# Fitting a nanobody to a Rap1a immunity domain protein

The target is a Rap1a immunity protein domain-containing protein from the bacterial family Halieaceae. Its binding site combines helices and loops, with a hydrophobic patch bordered by charged residues.

Target sequence, possibly one domain of the protein: MNRLIIAAAWLFASISTQAALTVDGYRDMQAKHGEDNEVLEIQVGMYVDGLLDGLFMISRDLPEEKRGWCIPDDEEITLDLALELFKEELSVRNAEYTEFSELGIQVPFSLVMVDALQRHYPCKS

Starting nanobody: QVQLQESGGGLVQAGGSLRLSCAASERDDSILLMGWFRQAPGREREFLAQIELFTSSTYYAESVKDRTTISRDNAKNTVYLEMNNLNADDTGIYFCAALKITKGRYRELVLYWGQGTQVTVSS

Here is the predicted structure of the unmutated complex.
């Protein structure tokens, strides 16, 4: 495995976006590196941990009707669970995300994560 | 229903620059990102650039990133496309697009298109 190519790809993706991870960026990294890429999994994990920390910290200060999700007090959203929900959300809307990708539109990873949380943890109202 | 209005197209000399504007018809906080596309005669619509309205994060097509800038006016849902060093291959119809999240029982992403503005690059 060429470590310089992997490092350049990550650095290039970071420089290119200079912001958040996108759905296409995530899919591209998975397609290129497969299941044996621990460095990629760590980088995605660090991004998702930061994203979840921010989302949950902000949601604590919002009234229930504005949060959009309601996580039971006895449930913890782990990294693995969050990624599972994210992948499920992509699958549910596969046709839409395929259309956006073919057009070149870069959908933020965070937008899909929010949609996944809201679908899986609806608030009672 | 968001309405998008492009402006700034027209005839431009090769080597020159263009500056296009796209205004959404009203302030609509459910618009997540806006972008620019173009379509040359006989070709498929090509992505150029996008900007996320909440974060101002930008993305550019690799083929144009060295000479293209997308920006926004924070006071309005207006985005701009600047492109420098134009050549004949840049001739085409330039479209603005907006990706909006719809309100309802389930959130859905819907893509809206402007009417397009013609840009013609003369040699």
């Amino acid at each position: 495995m060429n470590r310089l190519i992997i490092a350049a790809a990550w650095l290039f993706a970071s420089i290119s976006t200079q912001a958040a991870l996108t759905v296409d960026g995530y899919r591209d990294m998975q397609a290129k590196h497969g299941e044996d890429n621990e460095v990629l999994e760590i980088q995605v994990g660090m991004y998702v941990d930061g994203l979840l920390d921010g989302l949950f910290m902000i949601s604590r200060d919002l009234p229930e009707e504005k949060r959009g999700w309601c996580i039971p007090d006895d449930e913890e959203i782990t990294l693995d669970l969050a990624l599972e929900l994210f992948k499920e959300e992509l699958s549910v809307r596969n046709a839409e995300y395929t259309e956006f990708s073919e057009l070149g539109i870069q959908v933020p990873f965070s937008l899909v994560m929010v949609d996944a949380l809201q679908r899986h943890y609806p608030c009672k109202s | 229903q968001v309405q998008l209005q492009e402006s700034g197209g027209g005839l431009v000399q090769a080597g020159g620059s263009l500056r296009l504007s796209c205004a959404a018809s009203e302030r609509d906080d459910s618009i997540l990102l806006m972008g620019w596309f173009r379509q040359a005669p006989g070709r498929e619509r090509e992505f150029l650039a996008q900007i996320e309205l909440f974060t101002s994060s930008t993305y550019y097509a690799e083929s144009v990133k060295d000479r293209t800038t997308i920006s926004r006016d924070n006071a309005k849902n207006t985005v701009y496309l600047e492109m420098n060093n134009l050549n004949a291959d840049d001739t085409g119809i330039y479209f603005c697009a907006a990706l909006k999240i719809t309100k309802g029982r389930y959130r859905e992403l819907v893509l809206y298109w402007g009417q397009g503005t013609q840009v013609t690059v003369s040699s």

Numbering runs sequentially along each chain, not by an antibody scheme. All structures are computed, and changes in binding reflect a model's assessment of each interface, not measurements. Each variant is built from, and compared with, the best design so far, called the template.

## CDR3 and the target's helices

The first edit is L109→Q, at a CDR3 leucine resting against target Y97, F100 and L111. Predicted binding is essentially unchanged, so the template stays. Glutamine keeps the F100 and L111 contacts and hydrogen-bonds to target Y97 and D115, perhaps an even trade of hydrophobic for polar contact.

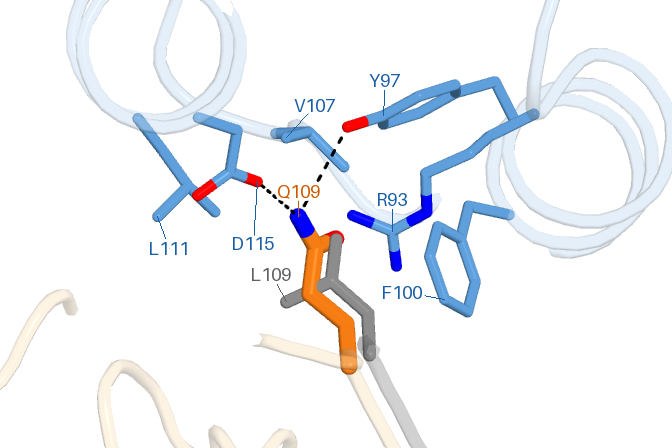
L109→Q near target Y97, F100 and D115, with the old side chain gray, the new one orange and target residues blue. In every panel, a dashed line is a polar contact in that particular model; the text counts only contacts that most of the models share.

Next comes L32→V/R107→Y/L109→R. In CDR1, L32 touches target L111, as does L109. R107 lies along target V114, forms a salt bridge with D115, and hydrogen-bonds to Q118 and, through its backbone, R93. Computed binding goes down sharply. The model cannot place this nanobody reliably, so no single edit can be blamed.

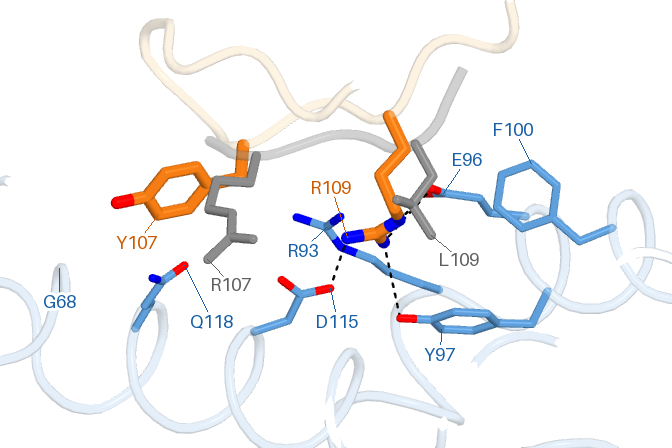
L109→R and R107→Y near target R93, Y97, F100 and D115.

## CDR2 and the target's loop

E52→Y/T58→Y/L99→N changes two CDR2 residues and one in CDR3. E52 grazes target P108, T58 has no consistent partner, and L99 leans on target F100. Predicted binding is reduced. The binding geometry is again uncertain, though putting a polar amide beside F100 is one plausible cost.

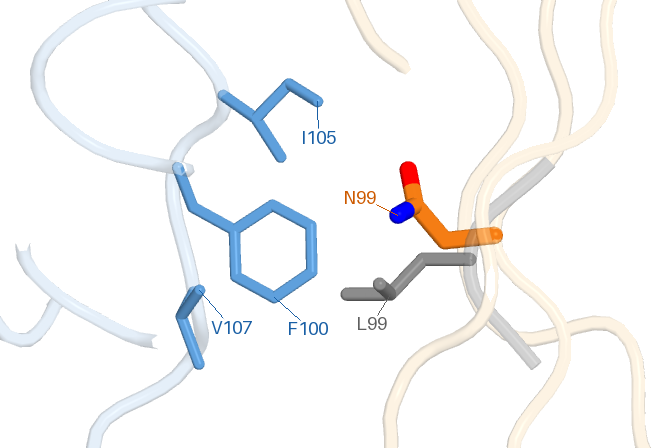
L99→N near target F100, I105 and V107.

In Q50→H/E52→M/I101→H, the outgoing Q50 hydrogen-bonds to the backbone of target Q106, while E52 and CDR3's I101 skim target P108 and D115, respectively. Computed binding holds about level, and the edits are dropped. H50 keeps the backbone bond, M52 meets P108, and H101 touches target L111 and bonds to D115. Binder Y59 loses its bond to the backbone of target A20, which may offset these gains.

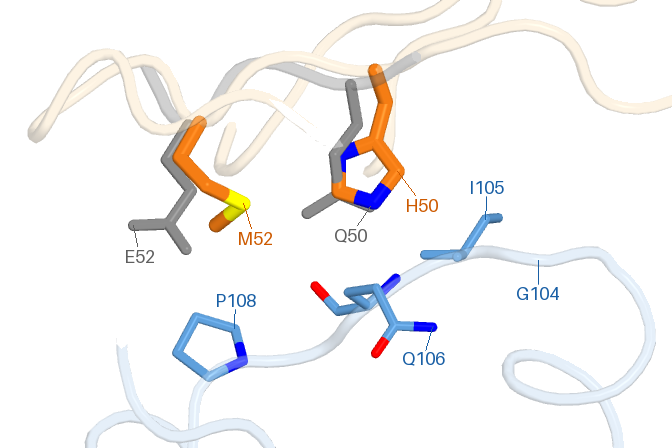
Q50→H and E52→M near target I105, Q106 and P108.

## Around the hydrophobic patch

Y106→P/L109→P replaces a CDR3 tyrosine that brushes target R119 and the leucine beside target Y97, F100 and L111. Predicted binding is improved, and both edits enter the template. P106 sits against R119, while P109 keeps F100. Proline restricts the backbone, so the pair may hold CDR3 in a suitable shape.

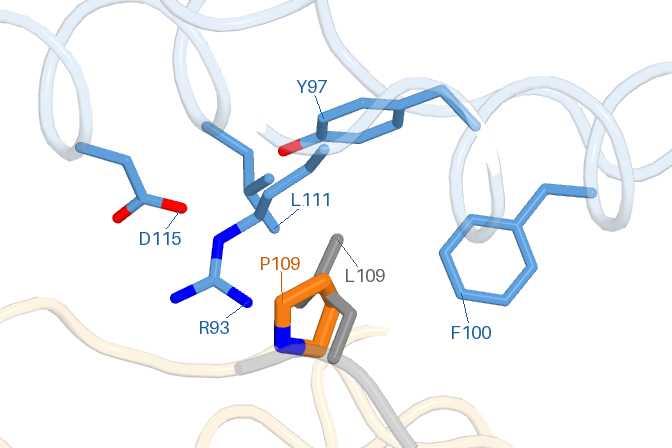
L109→P near target Y97, F100 and L111.

The next variant is L32→I/E52→L/T102→I. L32 now contacts target P108 and L111, E52 only just reaches P108, and CDR3's T102 has no regular contact. Computed binding goes up, and all three edits carry forward. I32 retains target L111, L52 settles against P108, and I102 remains unengaged. Leucine probably suits the nonpolar proline ring better than glutamate, though the earlier variant with methionine there brought no net gain.

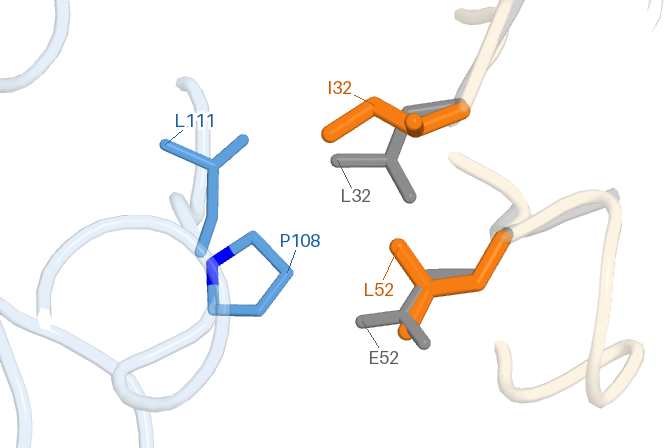
L32→I and E52→L near target P108 and L111.

L33→F/R107→L alters a CDR1 contact with target I105 and the arginine paired with target D115. Predicted binding is reduced. F33 still meets I105, and the L107 backbone bonds to target R93, D115 and Q118. However, the salt bridge is gone, I32 leaves target L111, and P109 leaves target F100. Looser packing may contribute.

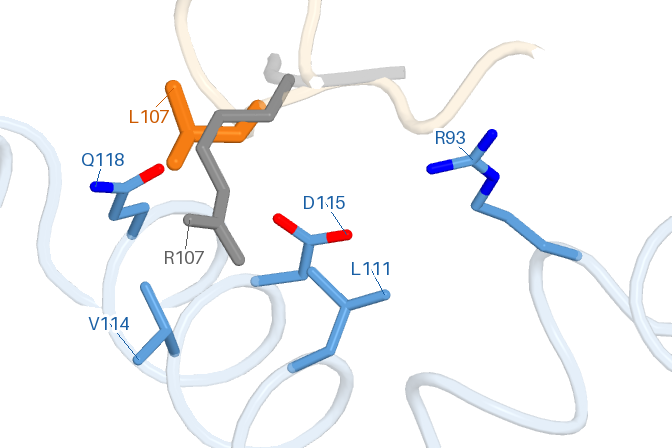
R107→L near target R93, D115 and Q118.

With R105→K/L111→N, the edits fall on a CDR3 arginine grazing target G68 and on the binder's own L111, which rests against target I105. Computed binding goes down steeply. K105 finds no lasting partner, and N111 makes only faint contact with target F100 and I105. Asparagine is probably too polar to cover this patch.

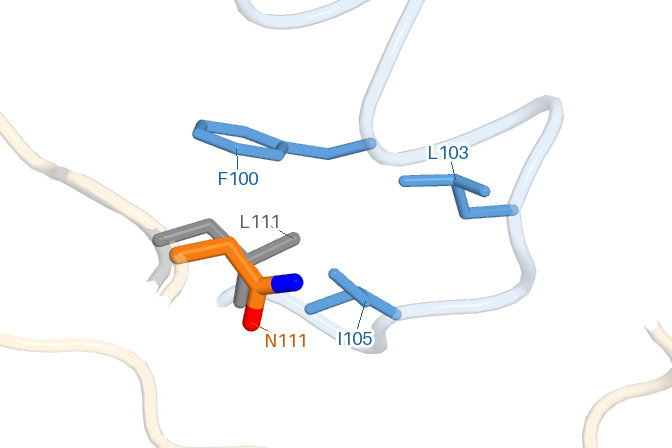
Binder L111→N near target F100, L103 and I105.

## The rim of the site

Y59→L/P106→I acts on separate edges. In CDR2, Y59 touches target A19, T22 and Q106 and bonds to the A20 backbone, while P106 contacts target R93 and R119. The result is reduced predicted binding. L59, shorter and lacking a hydroxyl, keeps only Q106, and I106 scarcely reaches the two arginines. Either loss could matter.

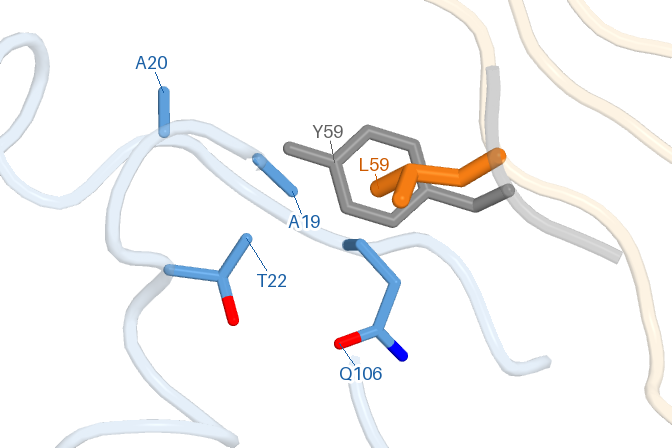
Y59→L near target A19, A20, T22 and Q106.

P106→D/L111→Y replaces that same proline and the binder leucine against target I105. Predicted binding is greatly reduced. No dependable arrangement emerges, so contacts cannot explain the drop. Aspartate might seem a natural partner for the target's arginines, but lost rigidity or tyrosine's bulk could outweigh any attraction.

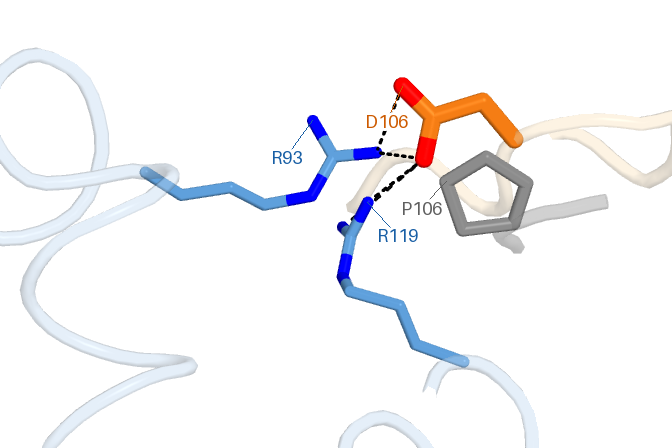
P106→D near target R93 and R119.

F54→Y adds a hydroxyl to a CDR2 ring with no persistent target contact. Computed binding hardly moves, and the template keeps F54. The tyrosine only skims target P108 and S110, suggesting a peripheral position.

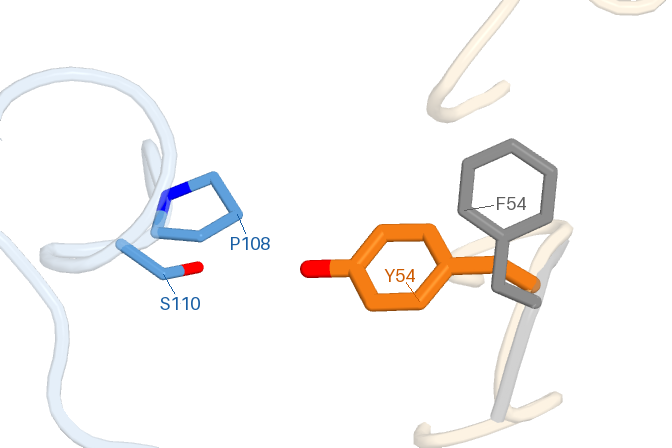
F54→Y near target P108 and S110.

## Along the CDR3 contact surface

R107→I replaces the arginine that pairs with target D115 and bonds through its backbone to target R93. Predicted binding is about the same, so arginine stays. I107 touches D115, and its backbone bonds to target R93, D115 and Q118. Binder R105 also gains contact with target G68 and a bond to the E65 backbone. Together these may compensate for the missing salt bridge.

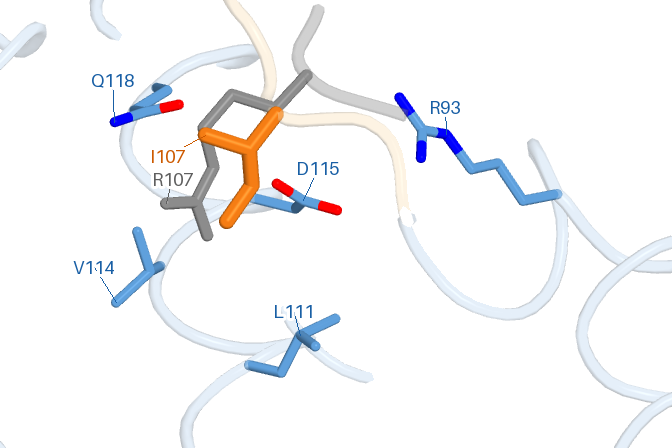
R107→I near target R93, D115 and Q118.

I101→L reshapes a side chain lying against target L111. Computed binding goes up, and the edit joins the template. Leucine keeps that partner, while P106 gains contact with target D115 and a backbone bond to R93. Moving the side chain's branch point may let the loop seat better.

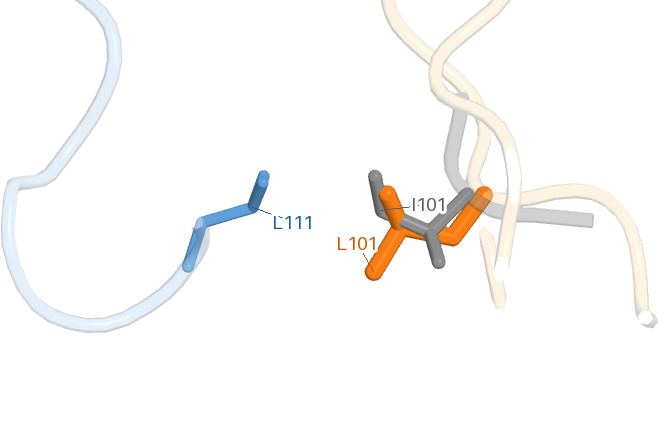
I101→L beside target L111.

In S56→G/R105→P, the CDR2 serine has no stable contact, and the arginine now just brushes target S125. Predicted binding is improved, and both edits are kept. G56 remains unengaged, but P105 lies against target G68 and Q118. Binder E108 and P109 reach target R93, and P109 also meets Y97, although P106 loses its backbone bond. Another proline may help shape CDR3, but the glycine could contribute too.

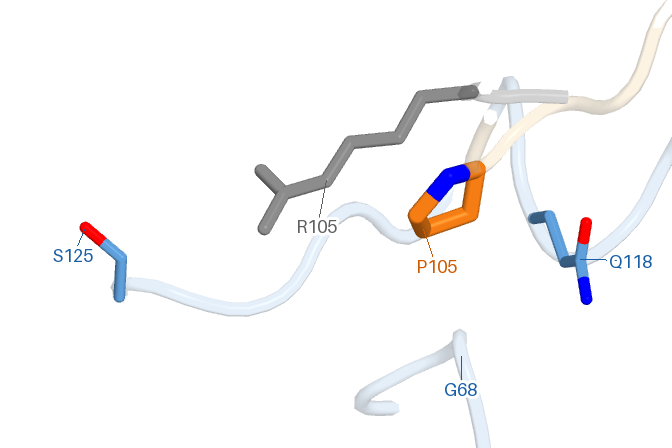
R105→P near target G68, Q118 and S125.

R107→L, now alone, changes the arginine bonded to target D115 and R93. Computed binding goes down. Leucine makes the same backbone bonds as isoleucine did, but I32 loses target L111, and P109 loses target R93 and Y97. Since isoleucine was tolerated, albeit in an earlier template, disturbed packing nearby seems a better explanation than the lost salt bridge alone.

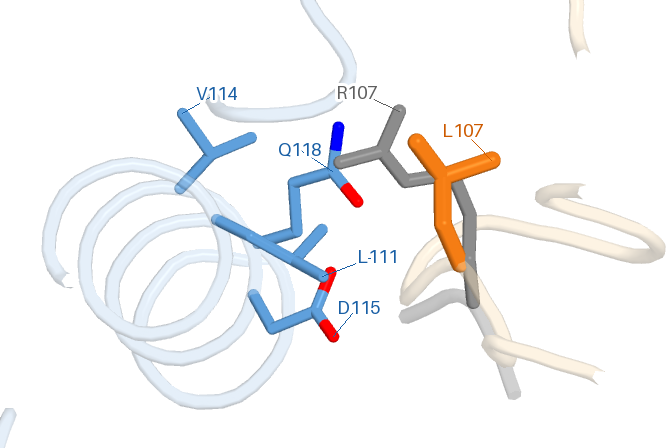
R107→L near target L111, V114, D115 and Q118.

L111→E puts a charge where the binder's leucine meets target I105. Predicted binding is sharply reduced. The glutamate lies near target E99, and binder L33, F37 and P109 lose their contacts with target I105, L103 and Y97, respectively. Charge repulsion and lost hydrophobic cover probably both contribute.

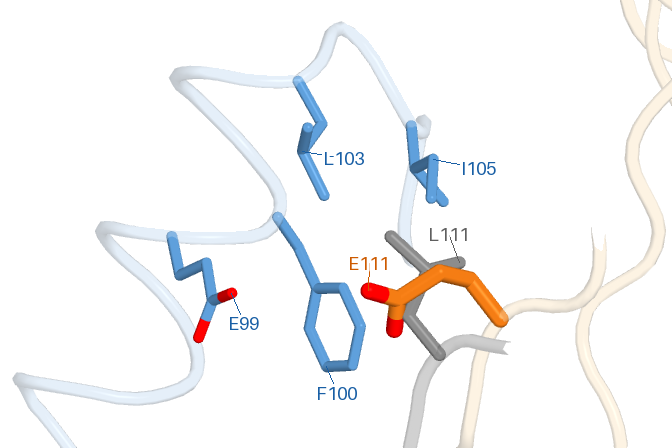
Binder L111→E near target E99, F100, L103 and I105.

## The whole interface

The best design carries L32→I/E52→L/S56→G/I101→L/T102→I/R105→P/Y106→P/L109→P, and its predicted binding is greatly improved over the start, with a confidently modelled interface.

Its sequence: QVQLQESGGGLVQAGGSLRLSCAASERDDSIILMGWFRQAPGREREFLAQILLFTGSTYYAESVKDRTTISRDNAKNTVYLEMNNLNADDTGIYFCAALKLIKGPPREPVLYWGQGTQVTVSS

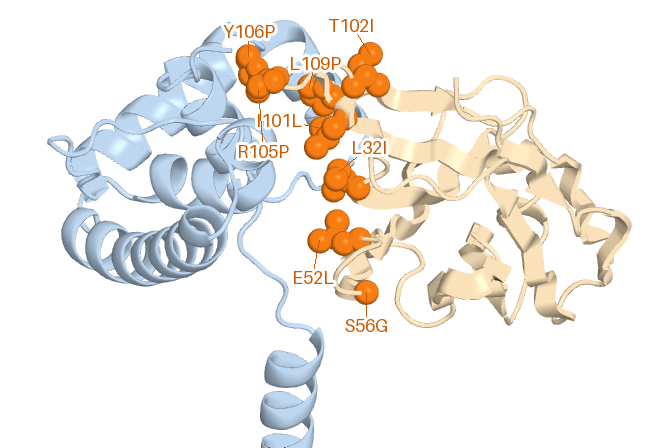
The final complex, with the target pale blue, the binder pale orange and side chains that differ from the start as orange spheres.

The predictions favor a binder that covers the target's hydrophobic patch with nonpolar side chains. Binder L33, L111 and framework F37 surround target I105, L99 meets target F100, I32 and L101 meet target L111, and L52 covers target P108. In CDR3, the favored designs carry prolines at 105, 106 and 109, though none was tested alone.

Polar contacts frame this core. Binder Q50 and Y59 hydrogen-bond to the target backbone, a job histidine can also do at 50. R107 pairs with target D115, although isoleucine held predicted binding level there while leucine did not.

The clearest thing to avoid is giving up the binder's L111: glutamate alone, and asparagine or tyrosine alongside other edits, sharply reduced predicted binding. Less directly, the predictions argue for keeping binder Y59, L99 and P106. Extra hydrogen bonds did not reliably help, and the model favors close nonpolar packing and, probably, a more constrained CDR3.